Interviewer: The target is an acyl-CoA thioester hydrolase, possibly a single domain of it: MIKHSHNVRVYYEDTDAGGIVYYANYLKFLERARTEWLRQMGTDQDILLERSVGFVVKRVEMDNHAPARFNELLCIQSEIVELKRASLVFKQIIISPNKQCLVSALIRVACVNLSNMKPQAIPDKILGEFSRVI

The starting binder is a nanobody: EVQLVESGGGLVQAGGSLRLSCAASGRTSIISLMGWFRQAPGKERTFVARIIVATGNTYYADSVKGRFTISRDNAKNTVYLQMNSLKPEDTAIYYCAAGRYRLLGFLEEYWGQGTQVTVSS

Numbering runs sequentially along each chain, without an antibody scheme. Where is the site?

Designer: It spans the target's helical residues Glu31, Arg34, Thr35, Leu38, Gln45 and Leu49, a strand including Phe55 to Val57, and a loop from Leu114 to Met117. The binder reaches it with CDR2 and CDR3. Every structure and outcome here is computed, and none is measured.

Interviewer: What does L103I+G105M+F106H do?

Designer: Predicted binding is much weaker. In the starting CDR3, Leu103 lies against the target's Leu38, Gln45 and Phe55, Gly105 makes a backbone hydrogen bond with Val57, and Phe106 covers Val57 and Val60. The new design has no reliable pose, so the cause is unclear.

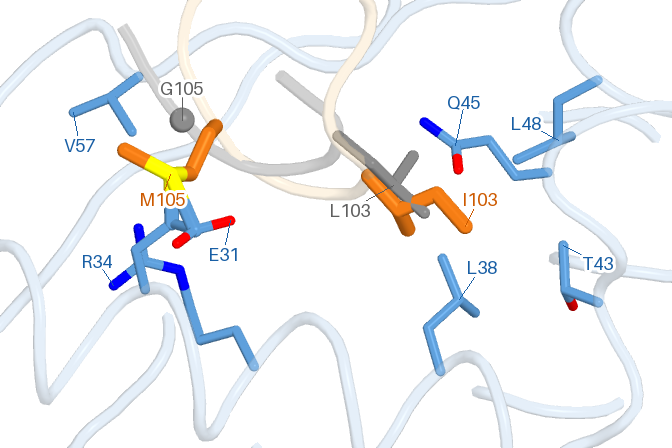
L103I and G105M near the target's Leu38, Gln45 and Val57, with old side chains gray, new ones orange and target residues blue. These views use one predicted model apiece and draw its polar contacts as dashes; the text counts only contacts that most of the models share.

Interviewer: And G99L alone?

Designer: It is predicted to improve binding greatly. Gly99 in CDR3 has no lasting contact, whereas leucine meets the target's Met117, plausibly a good hydrophobic match. The binder's Leu33 also gains the target's Leu49, and framework Phe37 gains Asn116 and Met117. This becomes the parent, the design that further substitutions build on.

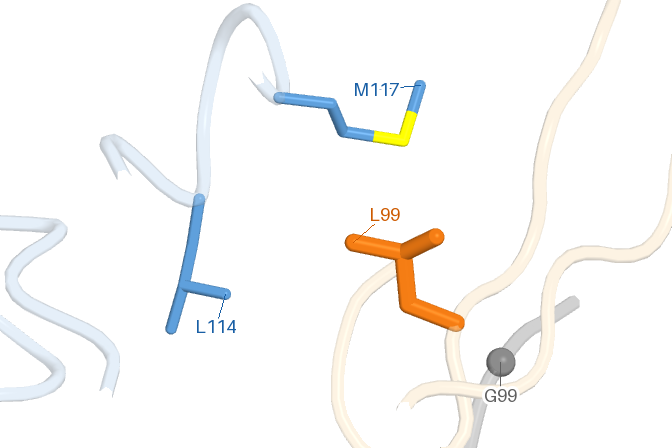
G99L beside the target's Leu114 and Met117.

Interviewer: What about L33Y+L103V?

Designer: That is expected to be a far weaker binder. Tyr33 in CDR1 keeps the target's Leu49 and adds Leu114, but Val103 no longer reaches Leu38 or Phe55, and the binder's Phe37 loses its contacts. Valine may be too short, though the tyrosine could also contribute.

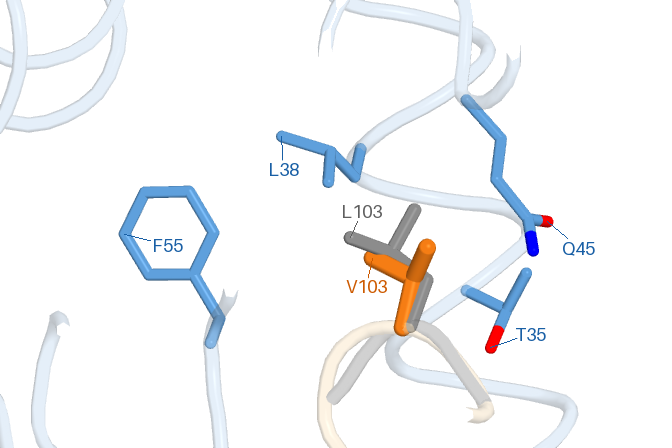
L103V with the target's Thr35, Leu38, Gln45 and Phe55.

Interviewer: How does N57A+F106M+L107V fare?

Designer: Predicted binding is weaker. In CDR2, alanine cannot make Asn57's hydrogen bond to the target's Glu50. Met106 keeps Val57 but loses Val60, while Val107 keeps Val56 and adds Met117. The binder's Phe37 and Phe47 also leave the target's Asn116. No single loss can be blamed.

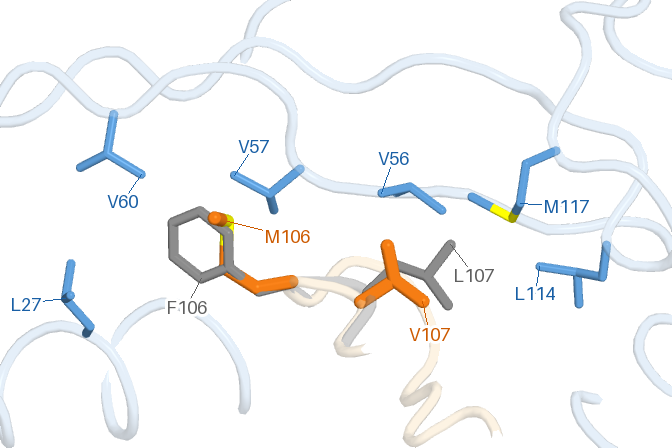
L107V and F106M near the target's Val56, Val57, Val60 and Met117.

Interviewer: And R100N+L104M?

Designer: The pair is predicted to improve binding, and both are carried forward. Position 100 has no persistent contact either way. Met104, like leucine, nestles among the target's Arg34, Phe55, Phe90 and Val109 and keeps backbone hydrogen bonds to Arg34 and Phe55, though it loses Leu38. The binder's Tyr101 and Leu103 gain contacts around Asp44 and Gln45. Flexible methionine may let the loop settle better, but its effect is not isolated.

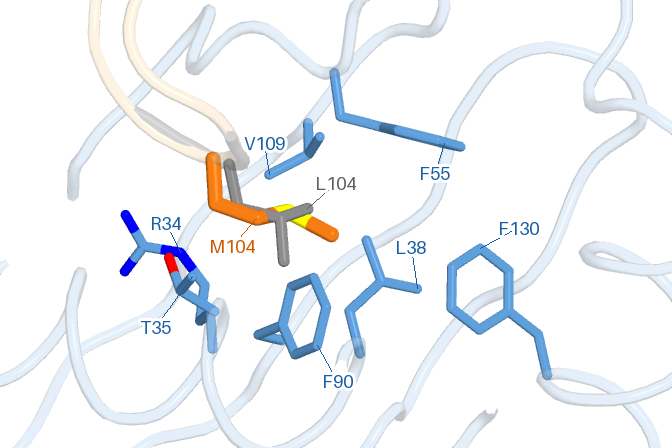
L104M among the target's Arg34, Phe55, Phe90 and Val109.

Interviewer: What happens with N57G+L103F?

Designer: Predicted binding is essentially unchanged, so the parent stays. Gly57 gives up the hydrogen bond to the target's Glu50. Phe103 loses leucine's backbone hydrogen bonds and its Phe55 contact, but rests against Thr35, Leu38, Gln45 and Leu48. There seems to be room for a ring.

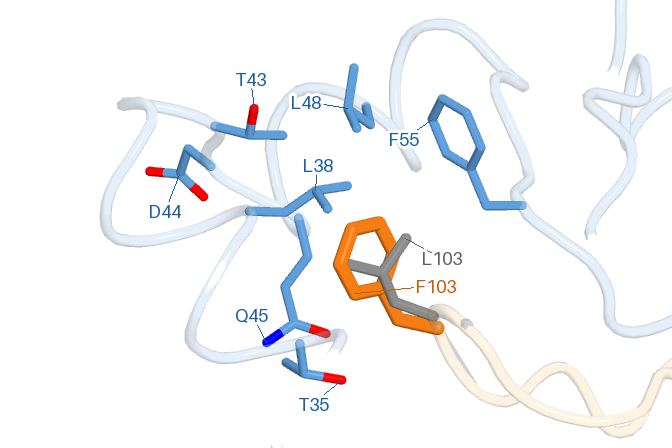
L103F with the target's Thr35, Leu38, Gln45 and Leu48.

Interviewer: And Y101K+F106Y?

Designer: They are predicted to impair binding severely. The parent's Tyr101 lies across the target's Gln45, Gly54, Val56 and Leu114 and hydrogen-bonds to the Phe55 backbone, while Phe106 touches Val57. No dependable pose emerges. Charged lysine seems ill suited to tyrosine's largely nonpolar surroundings, but the two substitutions cannot be separated.

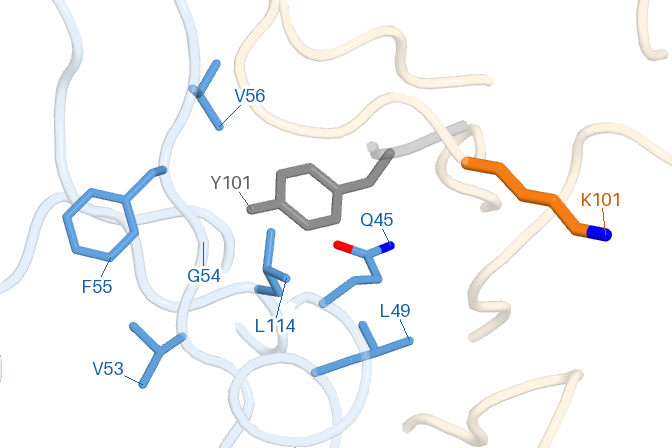
Y101K overlaid on the parent's pose, near the target's Gly54, Phe55, Val56 and Leu114.

Interviewer: What of Y59V+L103H?

Designer: Predicted binding stays about level, and neither is kept. In CDR2, Val59 only grazes the target's Ser115, which tyrosine leans on. His103 retains just Thr35 and Gln45, while the binder's Arg102 gains contact with Glu31. The contacts do not readily explain why so little changes.

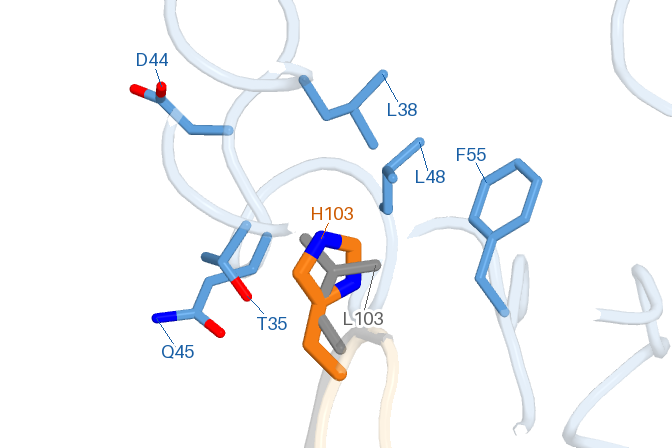
L103H near the target's Thr35, Leu38 and Gln45.

Interviewer: And T55G+Y59K+L99Y?

Designer: This is expected to be a stronger binder, and it becomes the parent. Gly55 loses threonine's hydrogen bond to the target's Glu50, and Lys59 merely brushes Glu50, Ser52 and Ser115. Tyr99 takes over leucine's contact with Met117, and the binder's Arg102 gains contact with Glu31. Aromatic rings often pair well with methionine, but the gain belongs to all three together.

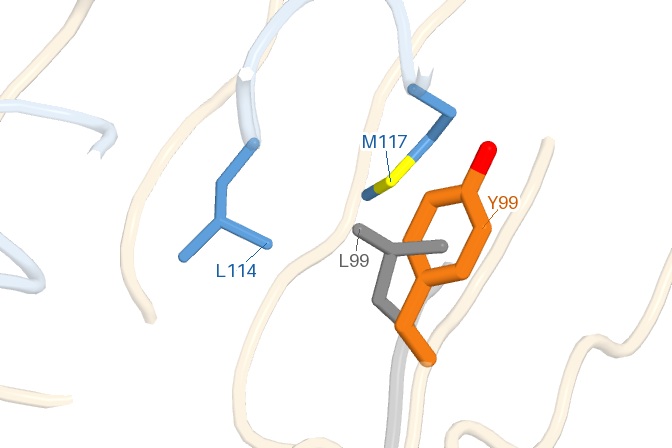
L99Y beside the target's Leu114 and Met117.

Interviewer: What does R50V+L103G do?

Designer: Predicted binding is far weaker. Val50 in CDR2 still touches the target's Ser115 but cannot make arginine's hydrogen bond to Ser52. Gly103 has no side chain to set against Leu38, Gln45 and Phe55, and its backbone bond to Thr35 goes. Either loss could matter, and glycine may also loosen the loop.

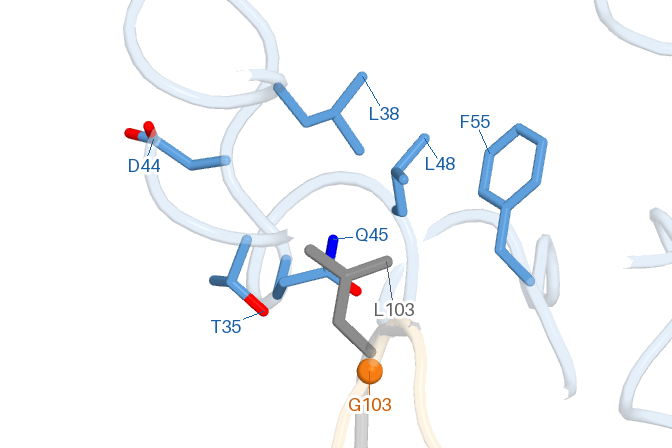
L103G with the target's Thr35, Leu38, Gln45 and Phe55.

Interviewer: How about Y101L+R102W+L107F?

Designer: It is predicted to impair binding heavily, with no trustworthy pose. Leucine lacks Tyr101's hydroxyl, tryptophan cannot form Arg102's salt bridge with the target's Glu31, and phenylalanine adds bulk where Leu107 meets Val56. Any of these might be responsible.

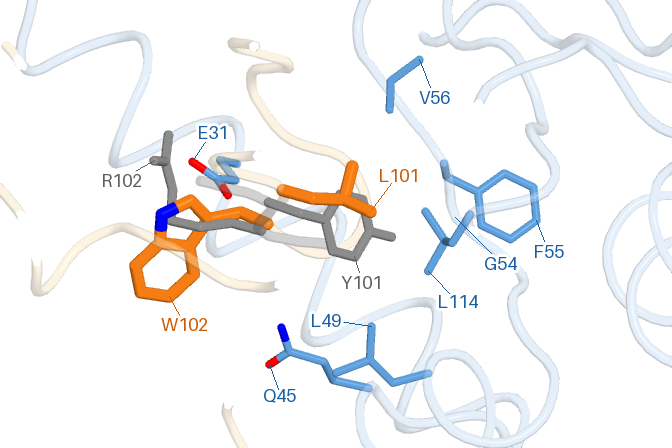
Y101L and R102W near the target's Glu31, Phe55, Val56 and Leu114.

Interviewer: And R102N+L103I+G105V?

Designer: This is expected to be a much weaker binder, and its placement is uncertain. Asn102 lacks the charge to pair with the target's Glu31. Ile103 and Val105 both branch close to the backbone, which might distort the loop between the target's Thr35 and Val57.

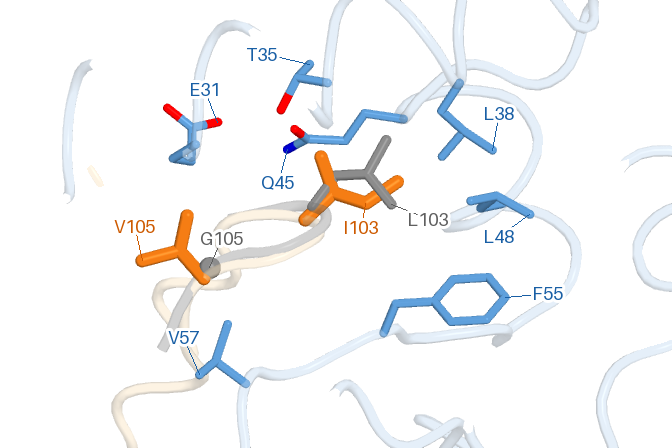
L103I and G105V near the target's Thr35, Leu38, Phe55 and Val57.

Interviewer: What about G105L by itself?

Designer: Predicted binding is weaker. Leu105 keeps the backbone bond to the target's Val57 and now presses on Glu31. The binder's Arg102 loses its salt bridge to that glutamate, and Leu103 its bond to Thr35. The added side chain apparently crowds out polar contacts that glycine leaves room for.

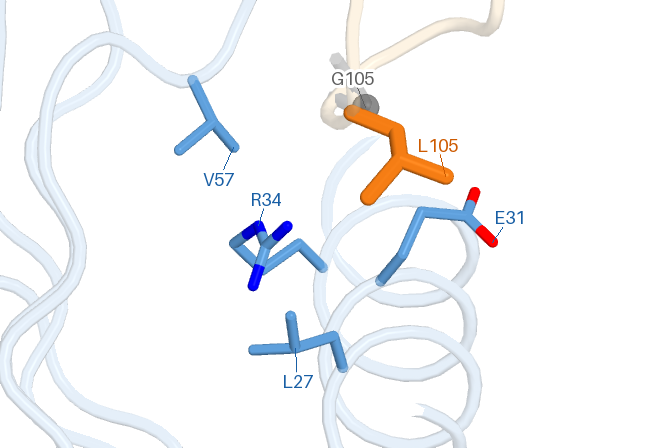
G105L with the target's Glu31, Arg34 and Val57.

Interviewer: And Y101R by itself?

Designer: It is predicted to impair binding sharply, leaving no convincing pose. The parent's Tyr101 covers the target's Leu49, Gly54, Val56 and Leu114 while bonding to the Phe55 backbone. Arginine can donate hydrogen bonds too, but a flexible, charged side chain probably cannot replace the ring on this nonpolar surface.

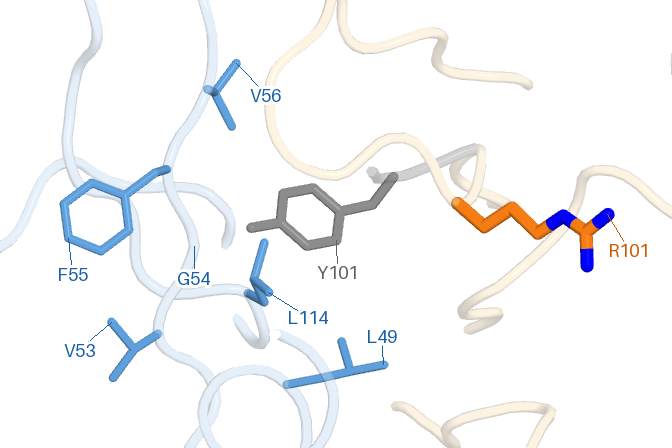
Y101R overlaid on the parent's pose, near the target's Leu49, Phe55, Val56 and Leu114.

Interviewer: What about L33G+Y101R+G105L?

Designer: Predicted binding is much weaker, again without a reliable pose. Gly33 removes the side chain that meets the target's Leu49, but the other two substitutions are each unfavorable alone, so this says little about position 33.

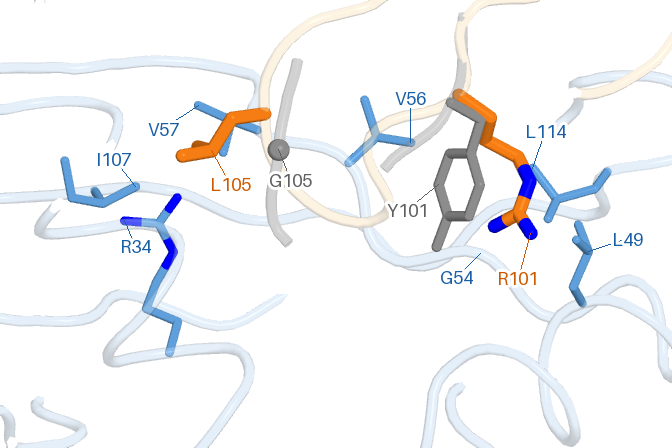
Y101R and G105L overlaid on the parent's pose, near the target's Leu49, Val56, Val57 and Leu114.

Interviewer: And N57L+Y101Q+G105A?

Designer: That is expected to be a far weaker binder. Leu57 sits closer against the target's Glu50, and Ala105 touches Glu31 while keeping the bond to Val57. Gln101 retains Leu114 and gains a backbone bond to Gln45, but loses Leu49, Gly54, Val56 and the Phe55 bond. The binder's Phe37 and Phe47 also leave Asn116. Losing the tyrosine is a likely cause, though not isolated here.

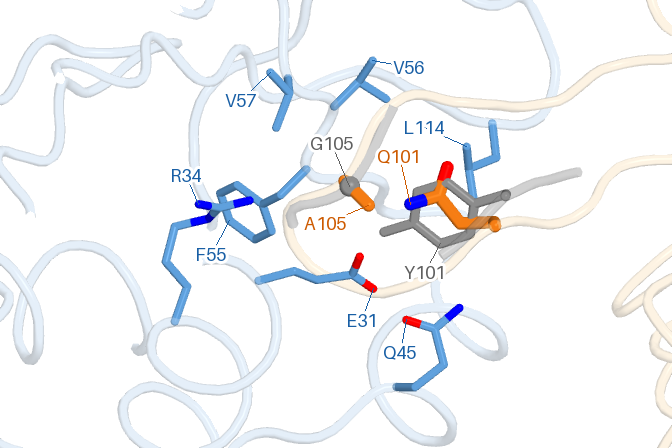
Y101Q and G105A near the target's Glu31, Gln45, Val57 and Leu114.

Interviewer: Which design is best overall?

Designer: The one carrying T55G+Y59K+G99Y+R100N+L104M, whose predicted binding is far stronger than the start's: EVQLVESGGGLVQAGGSLRLSCAASGRTSIISLMGWFRQAPGKERTFVARIIVAGGNTKYADSVKGRFTISRDNAKNTVYLQMNSLKPEDTAIYYCAAYNYRLMGFLEEYWGQGTQVTVSS

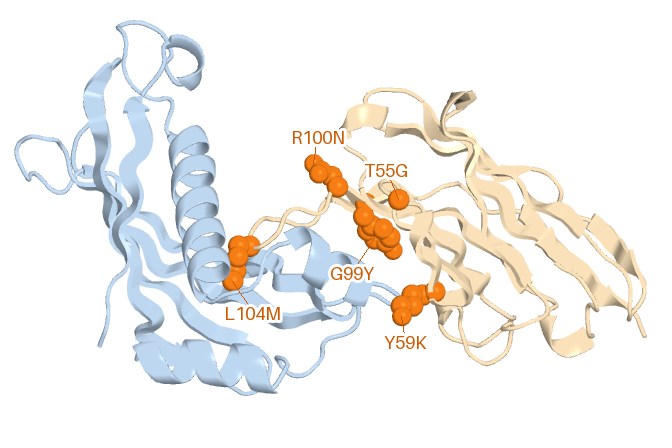
The final complex, target pale blue and binder pale orange, with side chains that differ from the start as orange spheres.

Interviewer: So what does this target want from a binder?

Designer: The predictions favor an interface carried by CDR3: leucine or tyrosine at 99 against the target's Met117, tyrosine at 101 over Val56 and Leu114, and methionine or leucine at 104 by Phe55 and Phe90. Glycine at 105 seems to leave room for Arg102 to pair with the target's Glu31. Position 103 suits leucine and appears to tolerate phenylalanine or histidine. The binder's Leu33, Phe37, Phe47, Arg50 and Phe106 add supporting contacts, while Thr55 and Tyr59 look dispensable.

The predictions argue against replacing Tyr101 or adding bulk at 105. Less certainly, since these changes only come with others, they disfavor removing the charge at 102 or placing glycine, valine or isoleucine at 103.